User: A tryptophan on one strand of YjgF, a translation initiation inhibitor from Acetobacter, borders a patch rich in phenylalanines. What does a nanobody need there?

Target: MTQKQQADRALVKQHTPHLKHITGGFVLSGITAPHIKGLDMAEQCRAALEQGVELLAKQGHALHDVTHILCTVADAENFPSCFPVFRQFFPSISPTMTLMWLKDAPSSQPKIIFELVVQEEMLEAQEEDYAF

Starting nanobody: QVQLVESGGGLVQAGGTLKLSCAASGSVSLIYTMAWYRQAPGKQRELVASIKPLGRTNYADSVKGRFTISKDNAENTLYLRMNSLKPEDTAVYYCKAERFEFTDLEDYWGQGTQVTVSS

The predicted pose of the binder on its target:
């Protein structure tokens, strides 16, 4: 397997939704717009979060259960256009967030990729007990 | 919370050079845009230069070609190199950071540093 083939497989996995179980919860990774051609930043953001809602529902959860978001952004210039979309999808809860900025992303790269973390009360209580 | 501390201001003769620094601390991982503003006596505060996370810059027309904004991401420090200074550049220079607050940006400001250009 060539380095290009290994990189291509990692790239496909990065952009394909998958679930990983963790202690006290789960992580949904690789959440993007299913079709990115012709969509601007806000449109890709909305489509990705709609997919996230569907995937969370399959786990018996909703967006208000999300405790942390990893947000990978390839279109830094237009990131603020996502703010109305975030307000629409998270009207009463502000999960914690990590931002990653991708340099020199090609047009075939999704403009925005989400990883949604749901952690149970037991882990949140433990985190509250420590001064971080 | 983000704290911003400017330094490097002072008195310089027209045609001279100064380099301003702004050290950012606190919750710096969510900073989006950083910028320099200035305010001259009797004038409104105006944008001088800005820089976005991947290095895209913007400059006021009055300073293009003379000033350079840059950022050291490892040190979370914003710079403004000012060349060919003119008396009309005399102002208090402020560092600003826009921090992502999930659905909006919140502005944080430094205390300002005085730049005085004598003729």
């Amino acid at each position: 397997m060539t380095q290009k083939q290994q990189a291509d497989r990692a790239l496909v996995k990065q952009h394909t939704p998958h679930l990983k179980h963790i202690t006290g919860g789960f992580v949904l990774s690789g959440i993007t717009a299913p079709h990115i051609k012709g969509l601007d930043m806000a449109e890709q953001c909305r489509a990705a979060l709609e997919q996230g809602v569907e995937l969370l529902a399959k786990q018996g959860h909703a967006l208000h259960d999300v405790t942390h978001i990893l947000c990978t952004v390839a279109d830094a210039e237009n990131f603020p256009s996502c703010f109305p979309v975030f307000r629409q999808f998270f009207p009463s809860i502000s999960p914690t967030m990590t931002l990653m900025w991708l340099k020199d992303a090609p047009s075939s790269q999704p403009k925005i990729i989400f990883e949604l973390v749901v952690q149970e009360e037991m882990l949140e209580a433990q985190e509250e007990d420590y001064a971080f | 919370q983000v704290q911003l501390v400017e330094s490097g201001g002072g008195l310089v003769q027209a045609g001279g050079t100064l380099k301003l620094s702004c050290a950012a601390s606190g919750s710096v991982s969510l900073i989006y845009t950083m910028a320099w503003y200035r305010q001259a006596p009797g004038k409104q505060r105006e944008l001088v230069a800005s820089i976005k996370p991947l290095g895209r810059t913007n400059y006021a027309d009055s300073v293009k070609g003379r000033f350079t904004i840059s950022k050291d991401n490892a040190e979370n420090t914003l710079y403004l190199r000012m060349n060919s200074l003119k008396p009309e550049d005399t102002a208090v220079y402020y560092c600003k950071a826009e921090r992502f607050e999930f659905t909006d940006l919140e502005d944080y400001w430094g205390q300002g540093t005085q730049v005085t250009v004598s003729s």

Advisor: Every structure and verdict here comes from prediction, with no binding measured. Numbering runs sequentially along each chain, without an antibody scheme, and all mutations are in the nanobody.

User: What about Phe100 to Trp with Leu105 to Ile, in CDR3?

Advisor: Phe100 rests against target Phe79, Phe83, Phe86, Met97 and Leu99, and Leu105 against Phe83. This variant is far less likely to bind, by the model. No reliable pose emerges; tryptophan may be too bulky, but either mutation could be responsible.

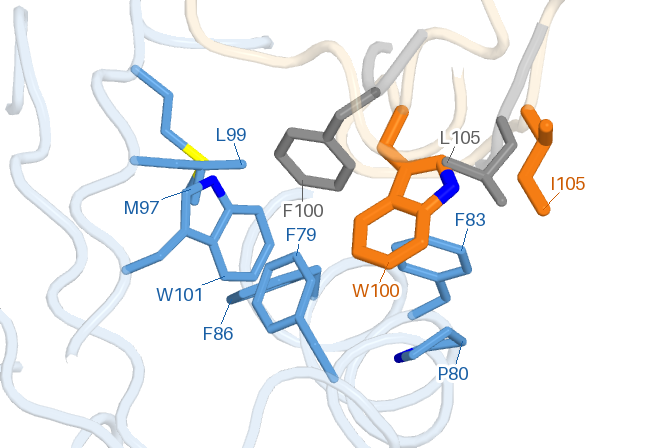
Phe100 to Trp and Leu105 to Ile near target Phe83, with old side chains gray, new ones orange and target residues blue. Only one of the repeated predictions is pictured each time, with dashes for its possible hydrogen bonds; the text goes by what most predictions agree on, which may be fewer bonds.

User: Leu54 to Met with Leu105 to Tyr?

Advisor: Leu54, in CDR2, touches target Ala76, Trp101, Leu102 and Lys103, while Leu105 meets Phe83. A much weaker binder is expected. Its placement is uncertain, so contacts cannot explain why.

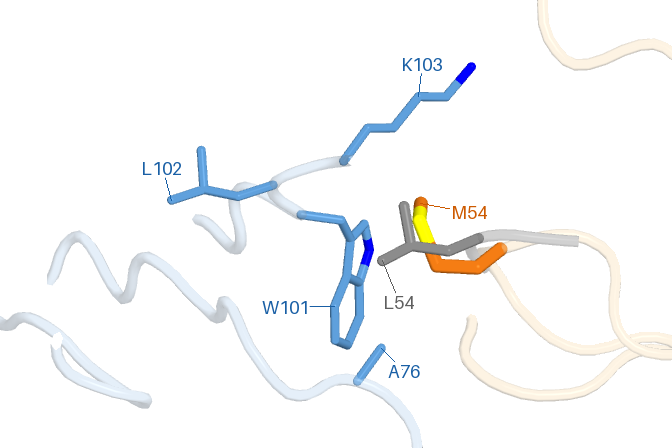
Leu54 to Met beside target Trp101 and Lys103.

User: Leu54 to Trp with Phe100 to Arg?

Advisor: Leu54 lies against target Trp101, and Phe100 on the phenylalanine patch. The model makes binding far less likely and settles on no pose. Burying a charge in that patch is plausibly costly, though the added tryptophan may contribute.

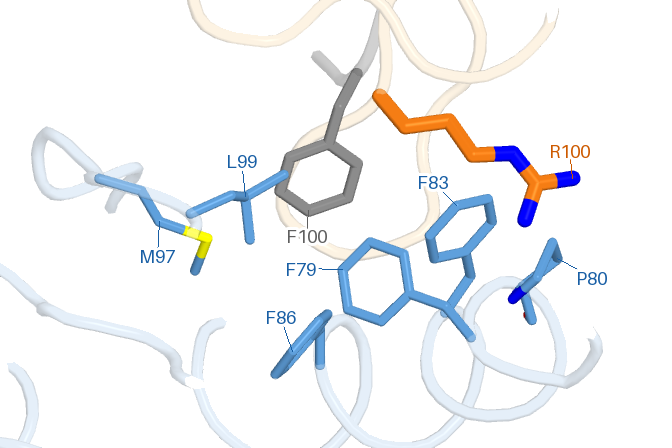
Phe100 to Arg, overlaid on the earlier pose, near target Phe79, Phe83 and Phe86.

User: Tyr32 to Phe with Thr103 to Ile?

Advisor: Tyr32, in CDR1, hydrogen-bonds to the backbone of target Ala76 and Glu77 and touches Phe79, Pro80 and Trp101. Thr103, in CDR3, contacts target Phe86 and Arg87, bonding to the latter through its own backbone. This pair is expected to bind far more weakly. There is no dependable pose, but the missing tyrosine hydroxyl could be part of the cause.

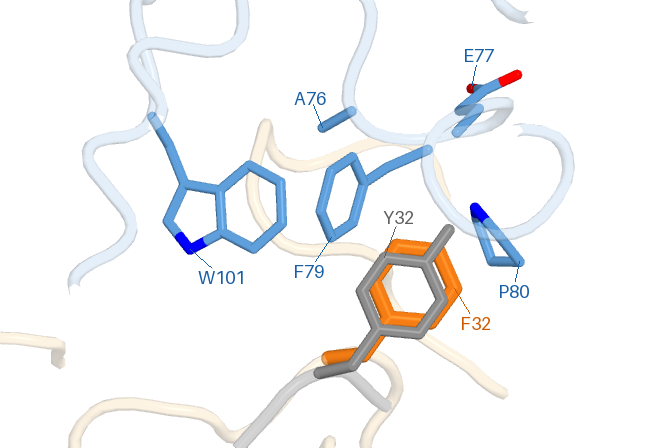
Tyr32 to Phe beside target Ala76 and Glu77.

User: Tyr32 to Arg with Leu105 to Phe?

Advisor: Tyr32 bonds to the target backbone, and Leu105 leans on target Phe83. Binding is much less likely, by the model, with no clear placement. Arginine may substitute poorly for the ring, although its effect is not isolated.

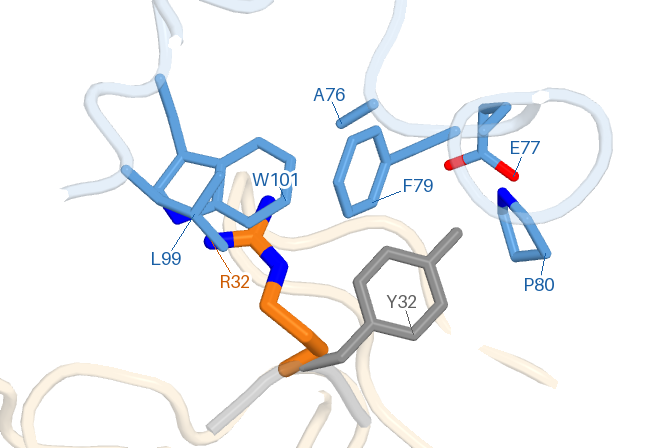
Tyr32 to Arg, overlaid on the earlier pose, near target Glu77 and Trp101.

User: Leu54 to Val with Thr103 to Ser?

Advisor: Leu54 spans target Ala76 and Trp101 through Lys103; Thr103 meets Phe86 and Arg87. This variant is expected to be a stronger binder and becomes the current lead. Val54 keeps target Trp101 and Lys103, and Ser103 keeps its packing and backbone bond with Arg87. Smaller side chains apparently suffice, though the contacts do not explain the gain.

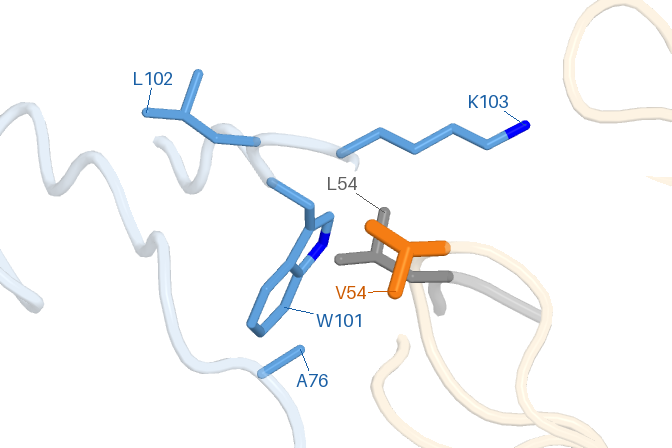
Leu54 to Val beside target Trp101 and Lys103.

User: From that lead, Phe100 to Gly?

Advisor: Phe100 covers the target's phenylalanine patch, Met97 and Leu99. The model finds the variant far less likely to bind and cannot place it reliably. This lone mutation suggests that filling the hydrophobic patch is essential.

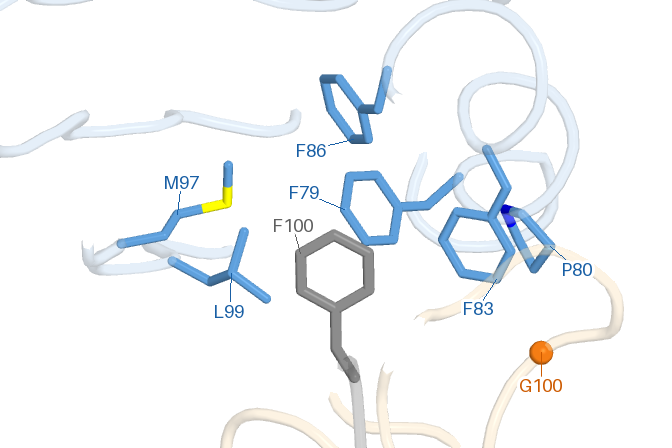
Phe100 to Gly, overlaid on the earlier pose, near target Phe83 and Met97.

User: Pro53 to Met with Val54 to Leu?

Advisor: Both CDR2 residues touch target Trp101, and Val54 also reaches Lys103. The prediction is a far weaker binder, without a trustworthy pose. Leu54 is tolerated in the starting design, so suspicion falls on Met53 or the combination.

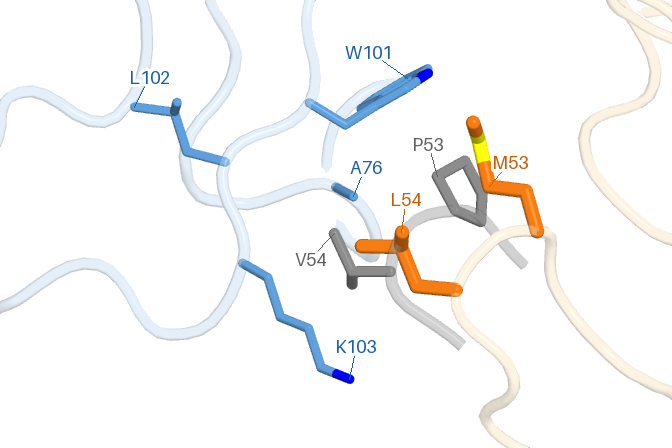
Pro53 to Met and Val54 to Leu near target Trp101.

User: Tyr32 to Phe alone?

Advisor: Tyr32 bonds to the backbone of target Ala76 and Glu77. This variant is expected to be a weaker binder. Phe32 touches target Ala76, Pro80 and Trp101, but the hydrogen bonds vanish, as does a salt bridge from binder Lys52 to target Glu77. The hydroxyl probably helps position the ring.

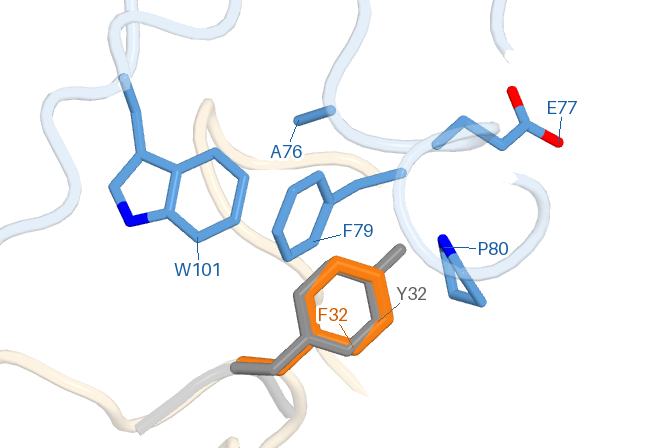
Tyr32 to Phe among target Ala76, Pro80 and Trp101.

User: Phe100 to Val with Leu105 to Pro?

Advisor: Both original residues contact target Phe83, with Phe100 covering the surrounding patch. By the model, binding becomes far less likely. No pose is convincing; valine may be too short, or proline may distort CDR3.

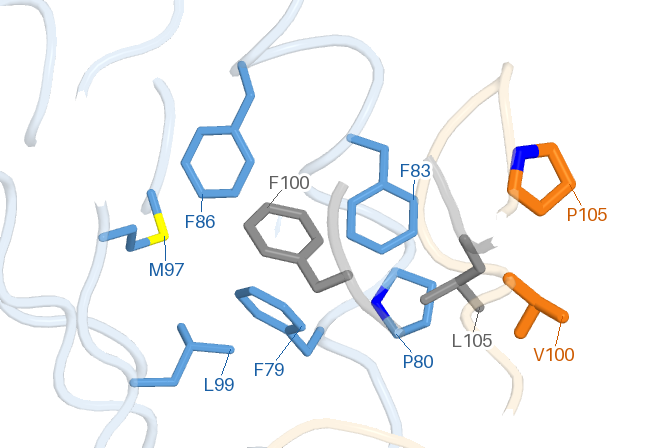
Phe100 to Val and Leu105 to Pro, overlaid on the earlier pose, near target Phe83.

User: Leu30 to Asn?

Advisor: Leu30, in CDR1, rests on target Leu99. A stronger binder is expected, making this the current lead. Asn30 retains that contact and adds hydrogen bonds to the backbone of target Met97 and Leu99. Its amide seems to suit the strand's available backbone groups.

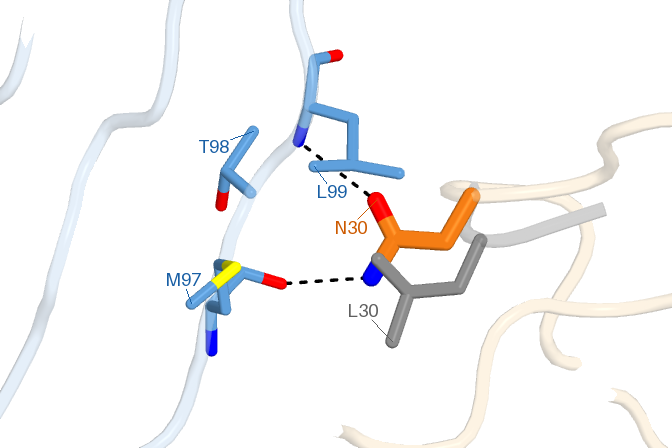
Leu30 to Asn alongside target Met97, Thr98 and Leu99.

User: Arg56 to Gln?

Advisor: Arg56, in CDR2, forms a salt bridge with target Glu77. The variant is about equally likely to bind, by the model, so the lead stays. Gln56 hydrogen-bonds to Glu77, perhaps an adequate replacement, while binder Phe102 loses contact with target Phe86.

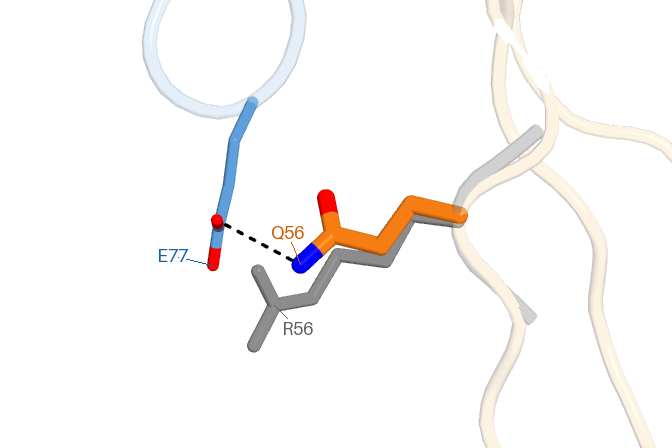
Arg56 to Gln beside target Glu77.

User: Val54 to Gly?

Advisor: In the current lead, Val54 touches target Lys103. Expected binding is essentially unchanged, and valine is retained. Gly54 only grazes target Ala76 and Lys103, while binder Pro53 gains contact with Ala76, possibly compensating.

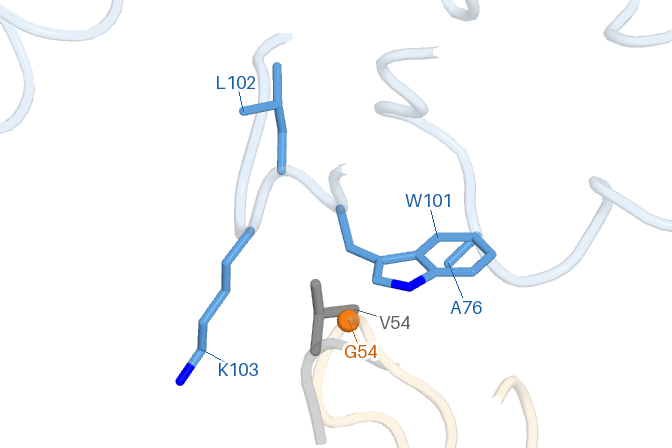
Val54 to Gly near target Ala76 and Lys103.

User: Tyr32 to Trp with Pro53 to Ile?

Advisor: Both original residues lie against target Trp101, and Tyr32 also bonds to the target backbone. This is expected to be a far weaker binder. The pose is unresolved; lost hydrogen bonds and crowding are both plausible causes.

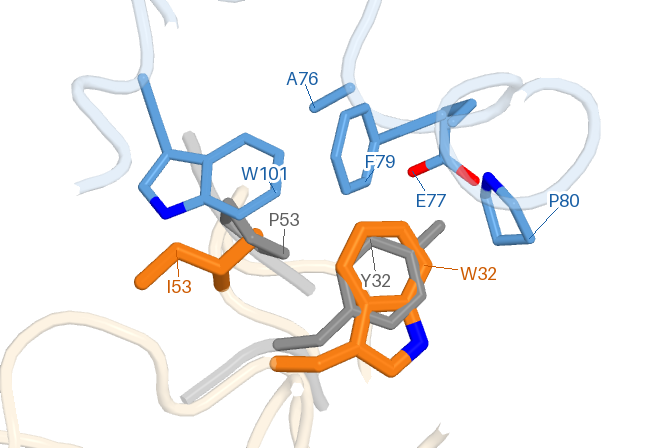
Tyr32 to Trp and Pro53 to Ile around target Trp101.

User: Asn30 to Asp?

Advisor: Asn30 bonds to the backbone of target Met97 and Leu99. The model rates this variant less likely to bind. Asp30 merely brushes Met97, probably because a carboxylate cannot donate hydrogen bonds to backbone carbonyls as an amide can.

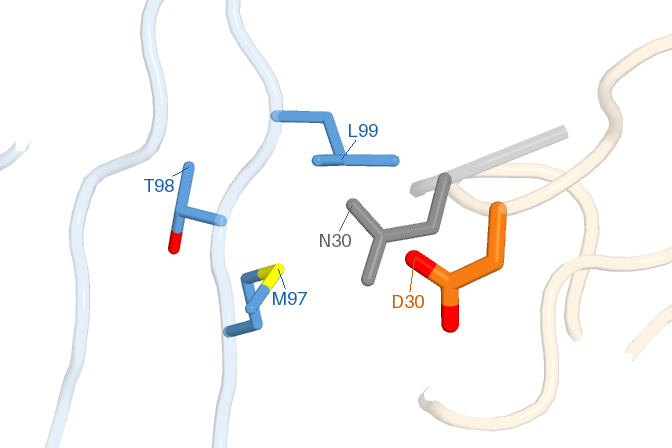
Asn30 to Asp alongside target Met97 and Leu99.

User: Gly55 to Asp with Glu101 to Gly?

Advisor: Neither Gly55 in CDR2 nor Glu101 in CDR3 touches the target consistently. This variant is more likely to bind, by the model, and becomes the current lead. The new residues make no lasting contact either, and binder Arg56 loses its salt bridge with target Glu77. Contacts do not explain the gain; altered loop conformation is one possibility.

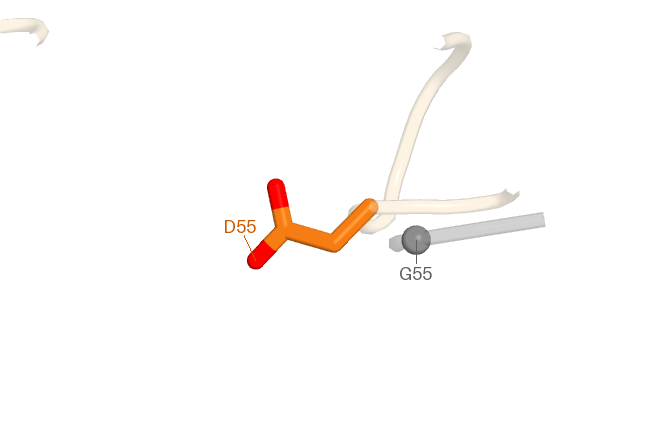
Gly55 to Asp, with no target residue close enough to show.

User: Pro53 to Val with Phe100 to Leu?

Advisor: Pro53 meets target Trp101, and Phe100 fills the hydrophobic patch. Predicted binding is about the same, so the lead stands. Val53 keeps Trp101, and Leu100 touches target Phe79, Phe83 and Trp101. Binder Arg56 regains its salt bridge and Ser103 reaches target Phe83, but Asn30 loses its Met97 bond and Leu99 packing on the target, and Tyr32 loses target Phe79. These shifts may cancel out.

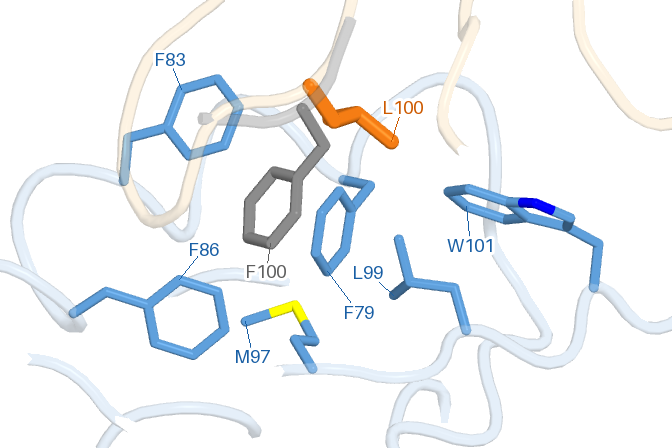
Phe100 to Leu among target Phe79, Phe83 and Trp101.

User: Which design comes out best?

Advisor: The lead carrying Leu30 to Asn, Leu54 to Val, Gly55 to Asp, Glu101 to Gly and Thr103 to Ser, which is expected to be a far stronger binder than the start.

Final nanobody: QVQLVESGGGLVQAGGTLKLSCAASGSVSNIYTMAWYRQAPGKQRELVASIKPVDRTNYADSVKGRFTISKDNAENTLYLRMNSLKPEDTAVYYCKAERFGFSDLEDYWGQGTQVTVSS

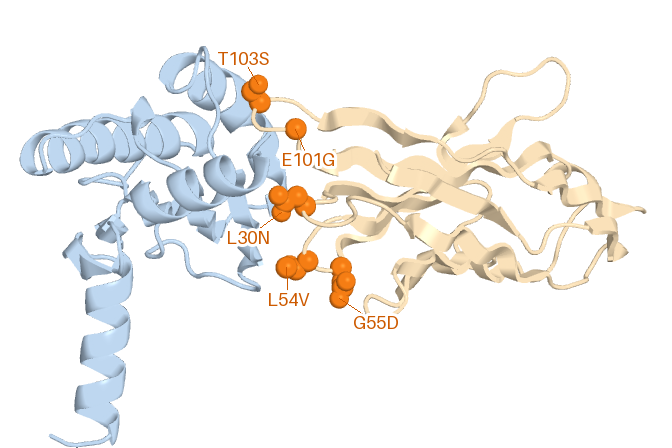
The final complex, with the target pale blue, the binder pale orange and mutated side chains as orange spheres.

User: What does this target want from a binder?

Advisor: The predictions favor a hydrophobic center flanked by hydrogen bonds to the target backbone. Binder Phe100 fills the phenylalanine patch, with leucine tolerated alongside Val53. Binder Phe102, never varied, extends the packing to target Phe90, Pro95 and Met97. In CDR1, Tyr32 supplies a ring against target Trp101 and a bonding hydroxyl, while Asn30 offers the strand a neutral amide.

The edges appear more forgiving: binder position 54 accepts small residues, 56 arginine or glutamine, and 103 serine. The predictions argue against glycine at 100, aspartate at 30 and losing the hydroxyl at 32. Arginine, valine or tryptophan at 100, larger residues at 53 and replacements for Leu105 also look risky, though that evidence comes only from paired mutations.